# Fitting a nanobody to a bacterial nucleotidyl transferase domain protein

The nanobody covered a mixed surface of helix, strand and loop, where charged side chains lay among leucines, a proline and a tyrosine. This surface belonged to a bacterial polymerase nucleotidyl transferase domain-containing protein.

Target sequence: MIRRRKADTYAALNYTGVEDAMVTRLERAEILSYLHHHRDRLLGQYSLETIGVFGSVARSSYTEDSDVDLVVRFLPGTRRIHALKSALRSELEEAFGRPVQVASEKYIKPYYRSKILSETVYV

Starting nanobody: QVQLQESGGGLVQAGGSLRLSCAASGTSFRINIMGWYRQAPGKERELVASITRGGITNYADSVKGRFTISRDNAKNTVYLQMNSLKPEDTAVYYCAVVVRTSGRYPDTQTYWGQGTQVTVSS

Modelled complex:
């Protein structure tokens, strides 16, 4: 194994809660930086009006095993939405090295919609 | 409020070409995405082509290789070059722009033009 396990690094830093929060925040910042840097391409390539993150990334409770939750809005009339979602998920999973979930804003269940959109960090 | 002025439609024989233009004016908003939609009688409006501020394009499969979208960001104008036109391209073509305005989170608004008729005769 040529990669140092995150658990070993975490143990070395975790005797203060502040250091643990800093590690989580730095990785969160990398996710947001990628989305911001590639925003124009992602909007065009995947036919999107908006891209946002919600869940643990948005709430700064992100951990090593957390999924990255995205909410997107497709341009009106976009075809093959399932294929576009799958392709976007695959690109971002490769870029982030972790699971990504992509939710279409139009199809968020009404019960969850207000909470998801209120916590979403849009790029 | 964004106002859209479309031009360039008309009647053309199959195999011919047309160039559509759409100029956006109004309050100084940053236009993220510009695009062209079309609607034939009895059909739903469909996305024909879109282009981002950075120039990334997307096309409907039915027009790939025949249509080219471009934009001039300084003029807030989007163009659609339509080559090798077919009778099935006959439709009202609508310019659309997606703007991001100020707000707590993305406050996007889509503005639509009045439409310009394109008729392709065989």
């Amino acid at each position: 194994m040529i990669r140092r396990r995150k658990a070993d690094t975490y143990a070395a830093l975790n005797y203060t809660g502040v250091e643990d929060a800093m590690v989580t925040r730095l990785e969160r910042a990398e996710i947001l930086s990628y989305l911001h840097h590639h925003r124009d391409r992602l909007l065009g390539q995947y036919s999107l009006e908006t891209i946002g993150v919600f869940g643990s990334v948005a709430r700064s409770s992100y951990t090593e095993d957390s999924d990255v939750d995205l909410v997107v809005r497709f341009l009106p009339g976009t075809r093959r939405i399932h294929a576009l979602k799958s392709a976007l998920r695959s690109e971002l999973e490769e870029a982030f090295g972790r699971p990504v979930q992509v939710a279409s804003e139009k199809y968020i269940k009404p019960y969850y919609r207000s909470k998801i959109l209120s916590e979403t960090v849009y790029v | 409020q964004v106002q859209l002025q479309e031009s360039g439609g008309g009647l053309v024989q199959a195999g011919g070409s047309l160039r559509l233009s759409c100029a956006a004016s109004g309050t100084s908003f940053r236009i993220n995405i510009m695009g062209w939609y079309r609607q034939a009688p009895g059909k739903e409006r469909e996305l024909v082509a879109s282009i981002t501020r950075g120039g990334i394009t997307n096309y409907a499969d039915s027009v790939k290789g025949r249509f080219t979208i471009s934009r001039d960001n300084a003029k807030n104008t989007v163009y659609l070059q339509m080559n090798s036109l077919k009778p099935e391209d006959t439709a009202v073509y609508y310019c659309a722009v997606v703007v991001r305005t100020s707000g707590r989170y993305p406050d996007t608004q889509t503005y639509w033009g009045q439409g310009t008729q394109v008729t392709v005769s065989s």

All structures were predicted, and every judgment of binding was computed from their interfaces rather than measured. Numbering runs sequentially along each chain and follows no antibody scheme.

At the start, the binder's CDR2 loop lay against target Asp40, Leu43 and Gly44. CDR1 and the framework met target Leu75 and Pro76, while CDR3 reached target Arg73, Tyr122 and Val123. Each step began from the best design so far.

## Step 1: R53S/I56L/V98F

In CDR2, Arg53 grazed target Asp40, and Ile56 rested against Asp40 and Gly44. Val98 in CDR3 scarcely reached target Glu49 and Leu75.

Predicted affinity rose sharply, and all three replacements were kept. Ser53 still only grazed target Asp40, Leu56 lay against target Arg41, and Phe98 covered target Glu49, Leu75 and Pro76. The ring plausibly filled space that valine had left open, although its contribution was not isolated.

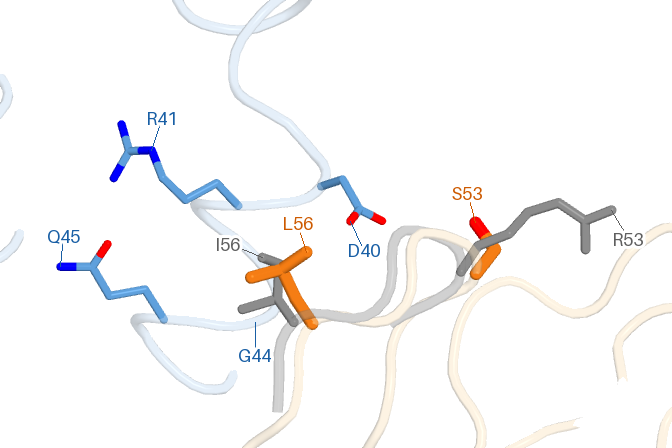
I56L and R53S near target Asp40, Arg41 and Gly44, with old side chains gray, new ones orange and target residues blue. In every panel, a dashed line is a polar contact in that particular model; some don't hold up in repeat predictions, and the text doesn't count them.

## Step 2: S50A/R100N/Y105F

Ser50 in CDR2 brushed target Leu75. In CDR3, Arg100 lay against target Arg39, despite their like charges, and hydrogen-bonded to the target's Val123 backbone. Binder Tyr105 contacted target Glu105, Leu117 and Tyr122 and hydrogen-bonded to Arg113.

The variant scored far below the best design so far and was dropped. It could not be placed reliably, perhaps because two hydrogen-bonding groups had been removed.

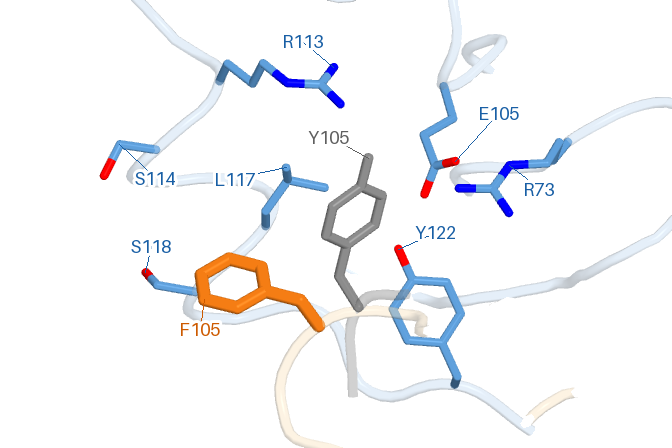
Y105F near target Arg113, Leu117 and Tyr122.

## Step 3: N32I/F98I/Y105F

Asn32 in CDR1 hydrogen-bonded to target Arg39, Phe98 covered target Leu75 and Pro76, and Tyr105 bonded to target Arg113.

Predicted affinity fell steeply, and no dependable arrangement emerged. Losing a ring and two polar groups could have weakened several parts of the interface at once.

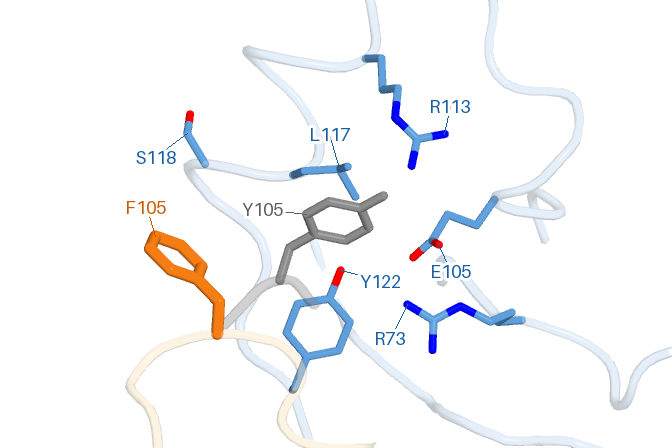
Y105F beside target Glu105, Arg113 and Tyr122.

## Step 4: G54A/F98E/D107N

The backbone of Gly54 in CDR2 hydrogen-bonded to target Asp40. In CDR3, Phe98 touched target Glu49, Leu75 and Pro76, and Asp107 met target Thr50 and Tyr122.

This design was predicted to bind far worse, with its placement uncertain. One possible cause was the new glutamate, which would bring negative charge beside target Glu49 and a nonpolar patch.

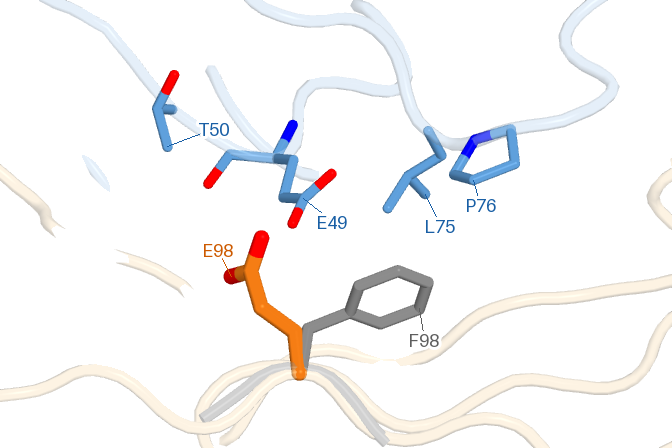
F98E, overlaid on the earlier pose, near target Glu49, Leu75 and Pro76.

## Step 5: N32S/T101S

Asn32 bonded to target Arg39, whereas Thr101 in CDR3 had no lasting target contact.

The pair scored below the best design so far and was set aside. Ser32 only skimmed target Arg39 and Leu43, and Ser101 remained without a partner. Binder Tyr105 gained target Ser118 but lost Glu105 and Arg113, and framework Asp61 lost its salt bridge to target Arg80. Either replacement might have shifted the loops.

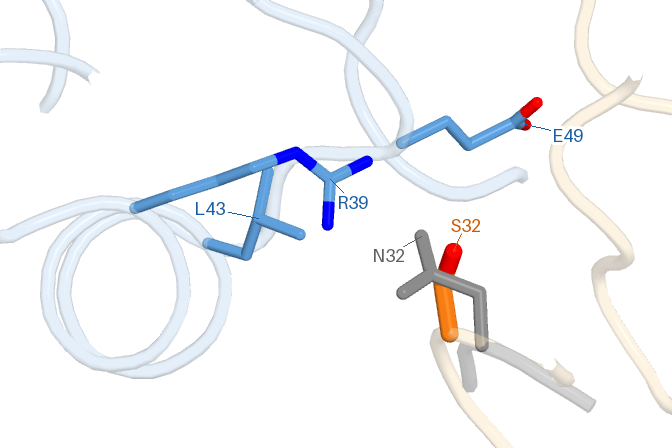
N32S near target Arg39, Leu43 and Glu49.

## Step 6: G54R/R104S

Gly54 bonded through its backbone to target Asp40, and Arg104 in CDR3 lightly touched target Tyr122.

A large fall in predicted affinity followed, leaving no trustworthy model of the complex. Glycine permits backbone angles that other residues resist, so arginine may have distorted CDR2.

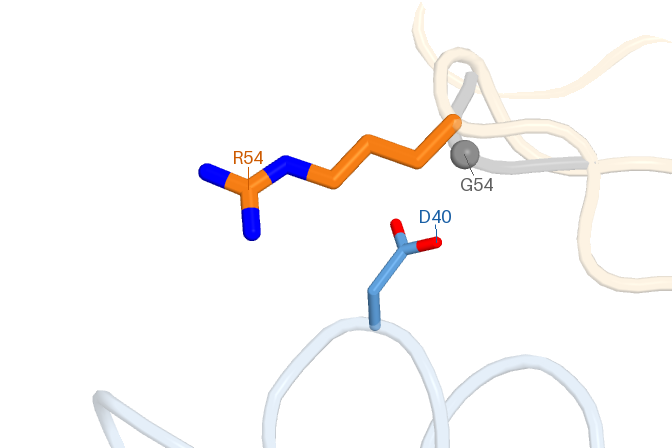
G54R beside target Asp40.

## Step 7: R100S/Y105F/D107E

Within CDR3, Arg100 engaged target Arg39 and Val123, Tyr105 lay among target Glu105, Arg113, Leu117 and Tyr122, and Asp107 met target Thr50 and Tyr122.

The variant was predicted to bind far worse. Ser100 and Glu107 held no steady contacts, and Phe105 rested on target Ser118 in place of the tyrosine's partners. Much of the loop's hold appeared to have gone, even though two replacements were chemically conservative.

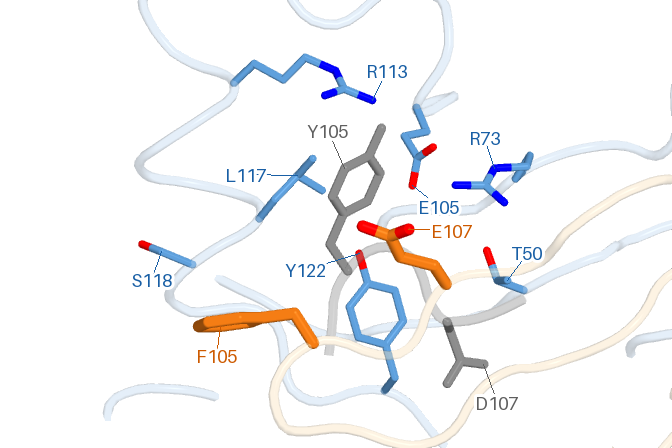
Y105F and D107E near target Thr50, Ser118 and Tyr122.

## Step 8: G55N/P106W

Gly55 in CDR2 made only glancing contact with target Asp40, as did Pro106 in CDR3 with target Arg73.

Predicted affinity fell heavily, and the binder's position became uncertain. The sparse contacts did not explain this, but glycine and proline often set a loop's shape, and tryptophan needs considerable room.

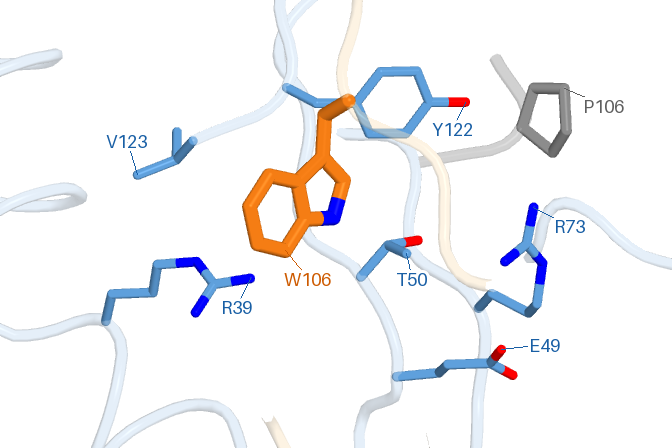
P106W, overlaid on the earlier pose, near target Thr50, Arg73 and Tyr122.

## Step 9: F98T/Y105T

The rings of Phe98 and Tyr105 covered separate target patches, around Leu75 and Tyr122 respectively.

With threonines, the design scored far lower and had no reliable placement. These short side chains probably could not span the same surfaces.

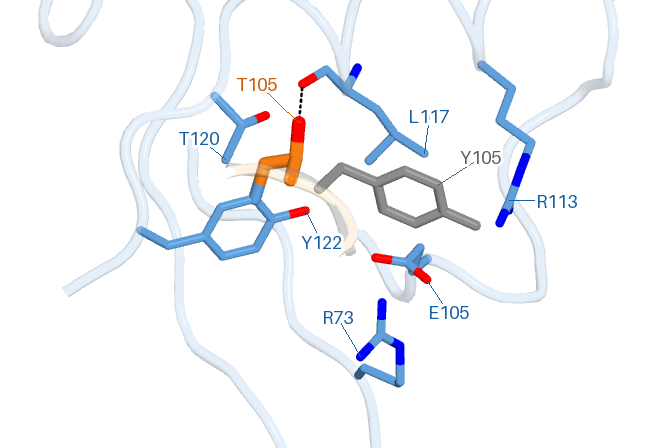
Y105T near target Arg113, Leu117 and Tyr122.

## Step 10: N32Y/G54T/T108W

Asn32 bonded to target Arg39 and Gly54 to target Asp40. Thr108 in CDR3 hydrogen-bonded to target Glu49 and Arg73 and sat against Thr50.

The combination was predicted to bind much worse, and its contacts could not be assigned confidently. Each replacement added bulk at a hydrogen-bonding position, making crowding a plausible cause.

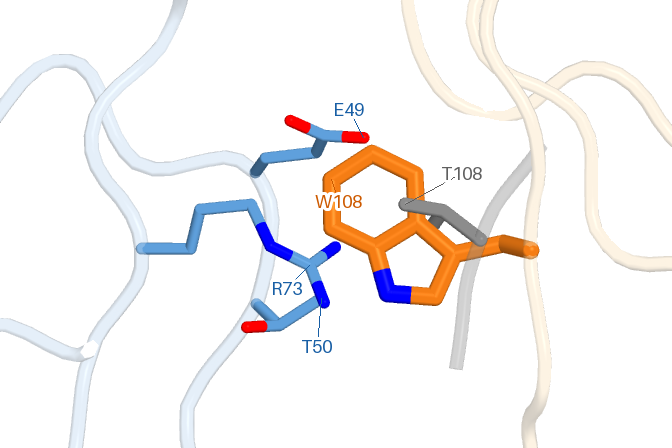
T108W, overlaid on the earlier pose, near target Glu49, Thr50 and Arg73.

## Step 11: I33F/T108W

Ile33 in CDR1 nestled against target Leu43 and Leu75, while Thr108 bridged target Glu49 and Arg73.

Predicted affinity again fell sharply, without a credible arrangement. Tryptophan, shared with the previous step, may have been too large for this polar site, but it was never tried alone.

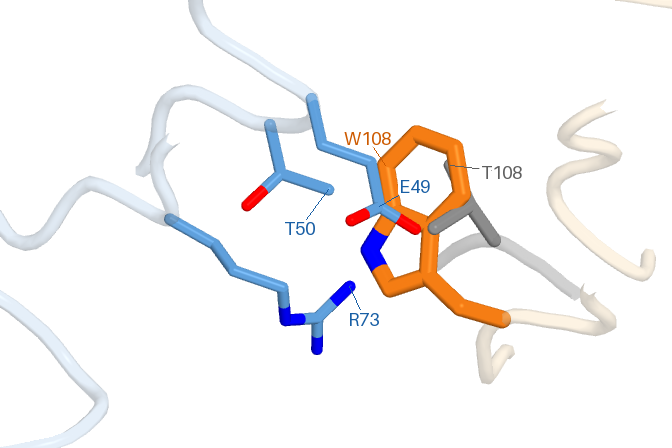
T108W on the earlier pose, beside target Glu49, Thr50 and Arg73.

## Step 12: N32S/Q109E

Asn32 bonded to target Arg39, and Gln109 in CDR3 had no persistent target partner.

The pair scored above the best design so far, still that of step 1, and was carried forward. Ser32 preserved the bond to target Arg39, Glu109 made no steady contact, and binder Ser53 gained a hydrogen bond to target Asp40. Because N32S had also accompanied the decline in step 5, the companion replacements probably made the difference, by a route the contacts did not reveal.

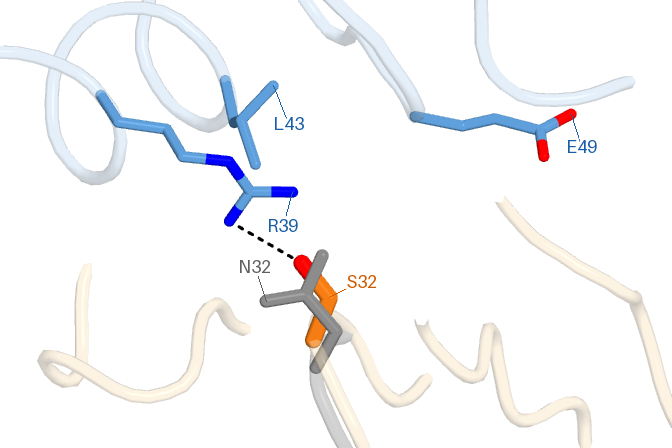
N32S beside target Arg39 and Leu43.

## Step 13: T52V/G103N/Y105K

Thr52 in CDR2 hydrogen-bonded to target Asp40 and touched Leu43. In CDR3, Gly103 brushed target Tyr122, and Tyr105 engaged target Arg113, Leu117 and Tyr122.

The variant scored far lower and could not be positioned with confidence. Valine lacks threonine's hydroxyl, and lysine would bring positive charge near target Arg113, so either could have contributed.

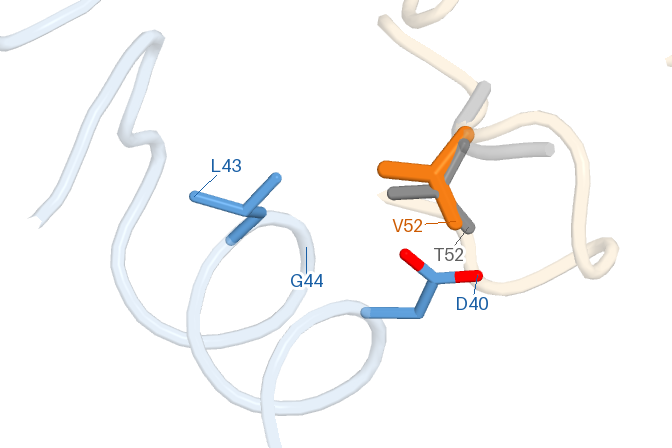
T52V near target Asp40, Leu43 and Gly44.

## Step 14: D107A

Asp107 now formed a salt bridge with target Arg73 and contacted Thr50 and Tyr122, although it also lay near the target's negatively charged Glu105.

This single replacement caused a large fall in predicted affinity. Ala107 made no steady contact, and binder Arg100 no longer rested on target Arg39. The aspartate's salt bridge and packing apparently outweighed any nearby repulsion.

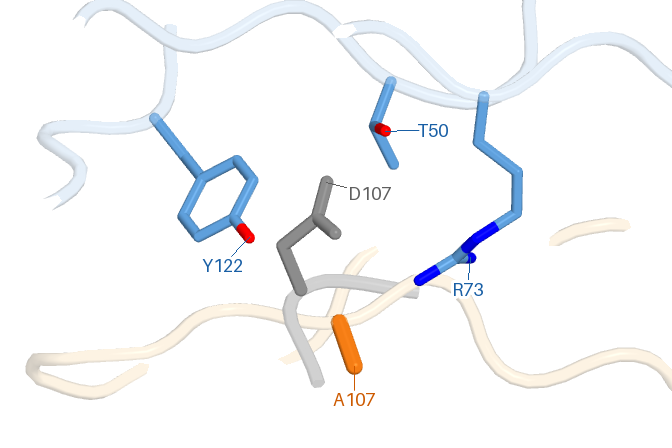
D107A near target Thr50, Arg73 and Tyr122.

## Step 15: F29L

Phe29 in CDR1 had no sustained contact with the target.

Predicted affinity rose, and the replacement was kept. Leu29 also lacked a target partner, but three hydrogen bonds appeared in CDR3: between the backbones of Gly103 and target Tyr122, between Arg104 and the backbone of target Ser118, and between the Pro106 backbone and target Arg73. The effect was presumably indirect, perhaps through altered packing among the loops.

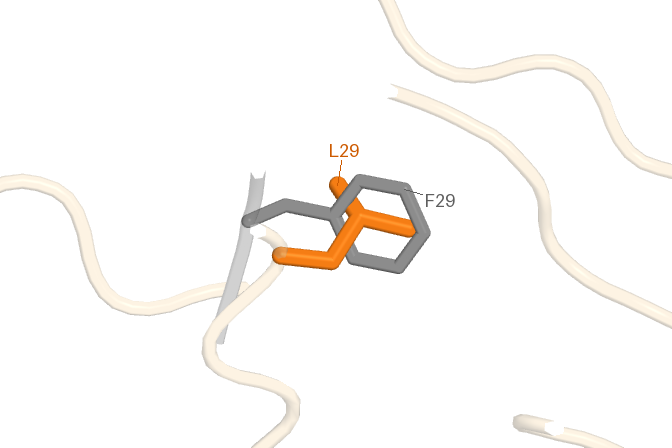
F29L, with no target residue close enough to draw.

## Step 16: L56I

Leu56 lay against target Arg41 and Gly44, and this replacement restored the starting residue.

Predicted affinity was essentially unchanged, so leucine stayed. Ile56 touched the same two residues. Either branched side chain seemed adequate, which suggested that the gain in step 1 owed more to R53S, V98F or both.

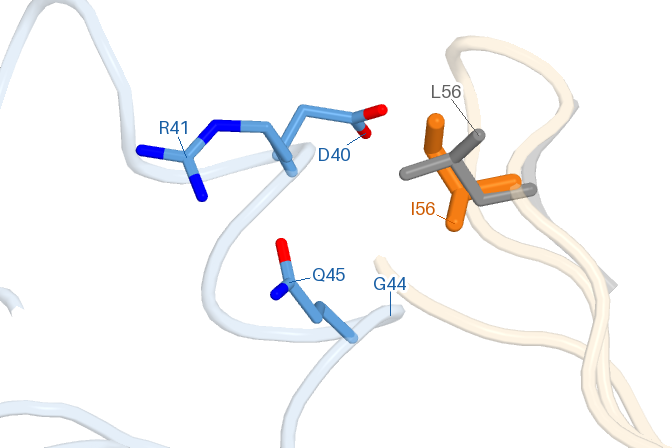
L56I near target Arg41 and Gly44.

## Step 17: S53Y/G103Q

Ser53 bonded to target Asp40 through both side chain and backbone, and Gly103 shared a backbone hydrogen bond with target Tyr122.

The variant scored about level with the best design so far and was not adopted. Both backbone bonds survived, though the serine's side-chain bond was lost. Target Arg73 exchanged bonds to the backbones of binder Pro106 and Thr108 for a salt bridge with Asp107. Reliance on backbone contacts may explain why larger side chains were tolerated.

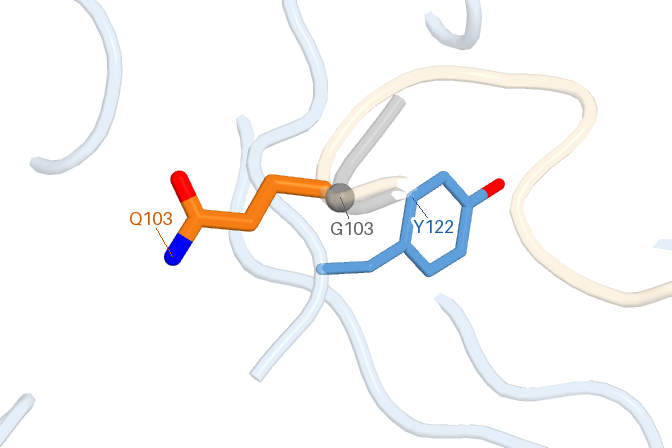
G103Q beside target Tyr122.

## The final design and what the target favored

The best design overall came from step 15. It carried F29L/N32S/R53S/I56L/V98F/Q109E, had a confidently modelled interface, and was predicted to bind far better than the start.

Final nanobody: QVQLQESGGGLVQAGGSLRLSCAASGTSLRISIMGWYRQAPGKERELVASITSGGLTNYADSVKGRFTISRDNAKNTVYLQMNSLKPEDTAVYYCAVFVRTSGRYPDTETYWGQGTQVTVSS

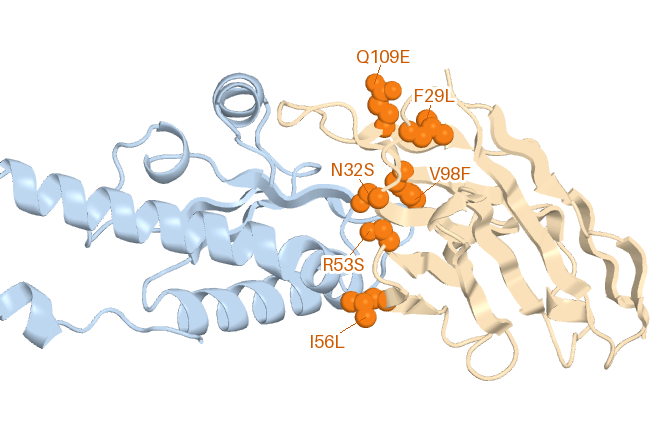
The final complex, with the target pale blue, the binder pale orange and side chains that differ from the start as orange spheres.

The predictions favored nonpolar cover for target Leu43, Leu75 and Pro76, supplied by binder Ile33 and the ring of Phe98, with Tyr105 against target Leu117 and Tyr122. Around these, small residues made hydrogen bonds: Thr52, Ser53 and Gly54 to target Asp40, Ser32 to target Arg39, and Thr108 to target Arg73. Arg100 reached the backbone of target Val123. Single replacements gave the clearest evidence, favoring aspartate over alanine at binder position 107 and leucine over phenylalanine at 29, while accepting leucine or isoleucine at 56.

The predictions disfavored designs that enlarged binder Gly54 or Thr108, removed the ring of Phe98, or replaced Arg100 or Tyr105. Those replacements always came with others, so their individual costs remained uncertain.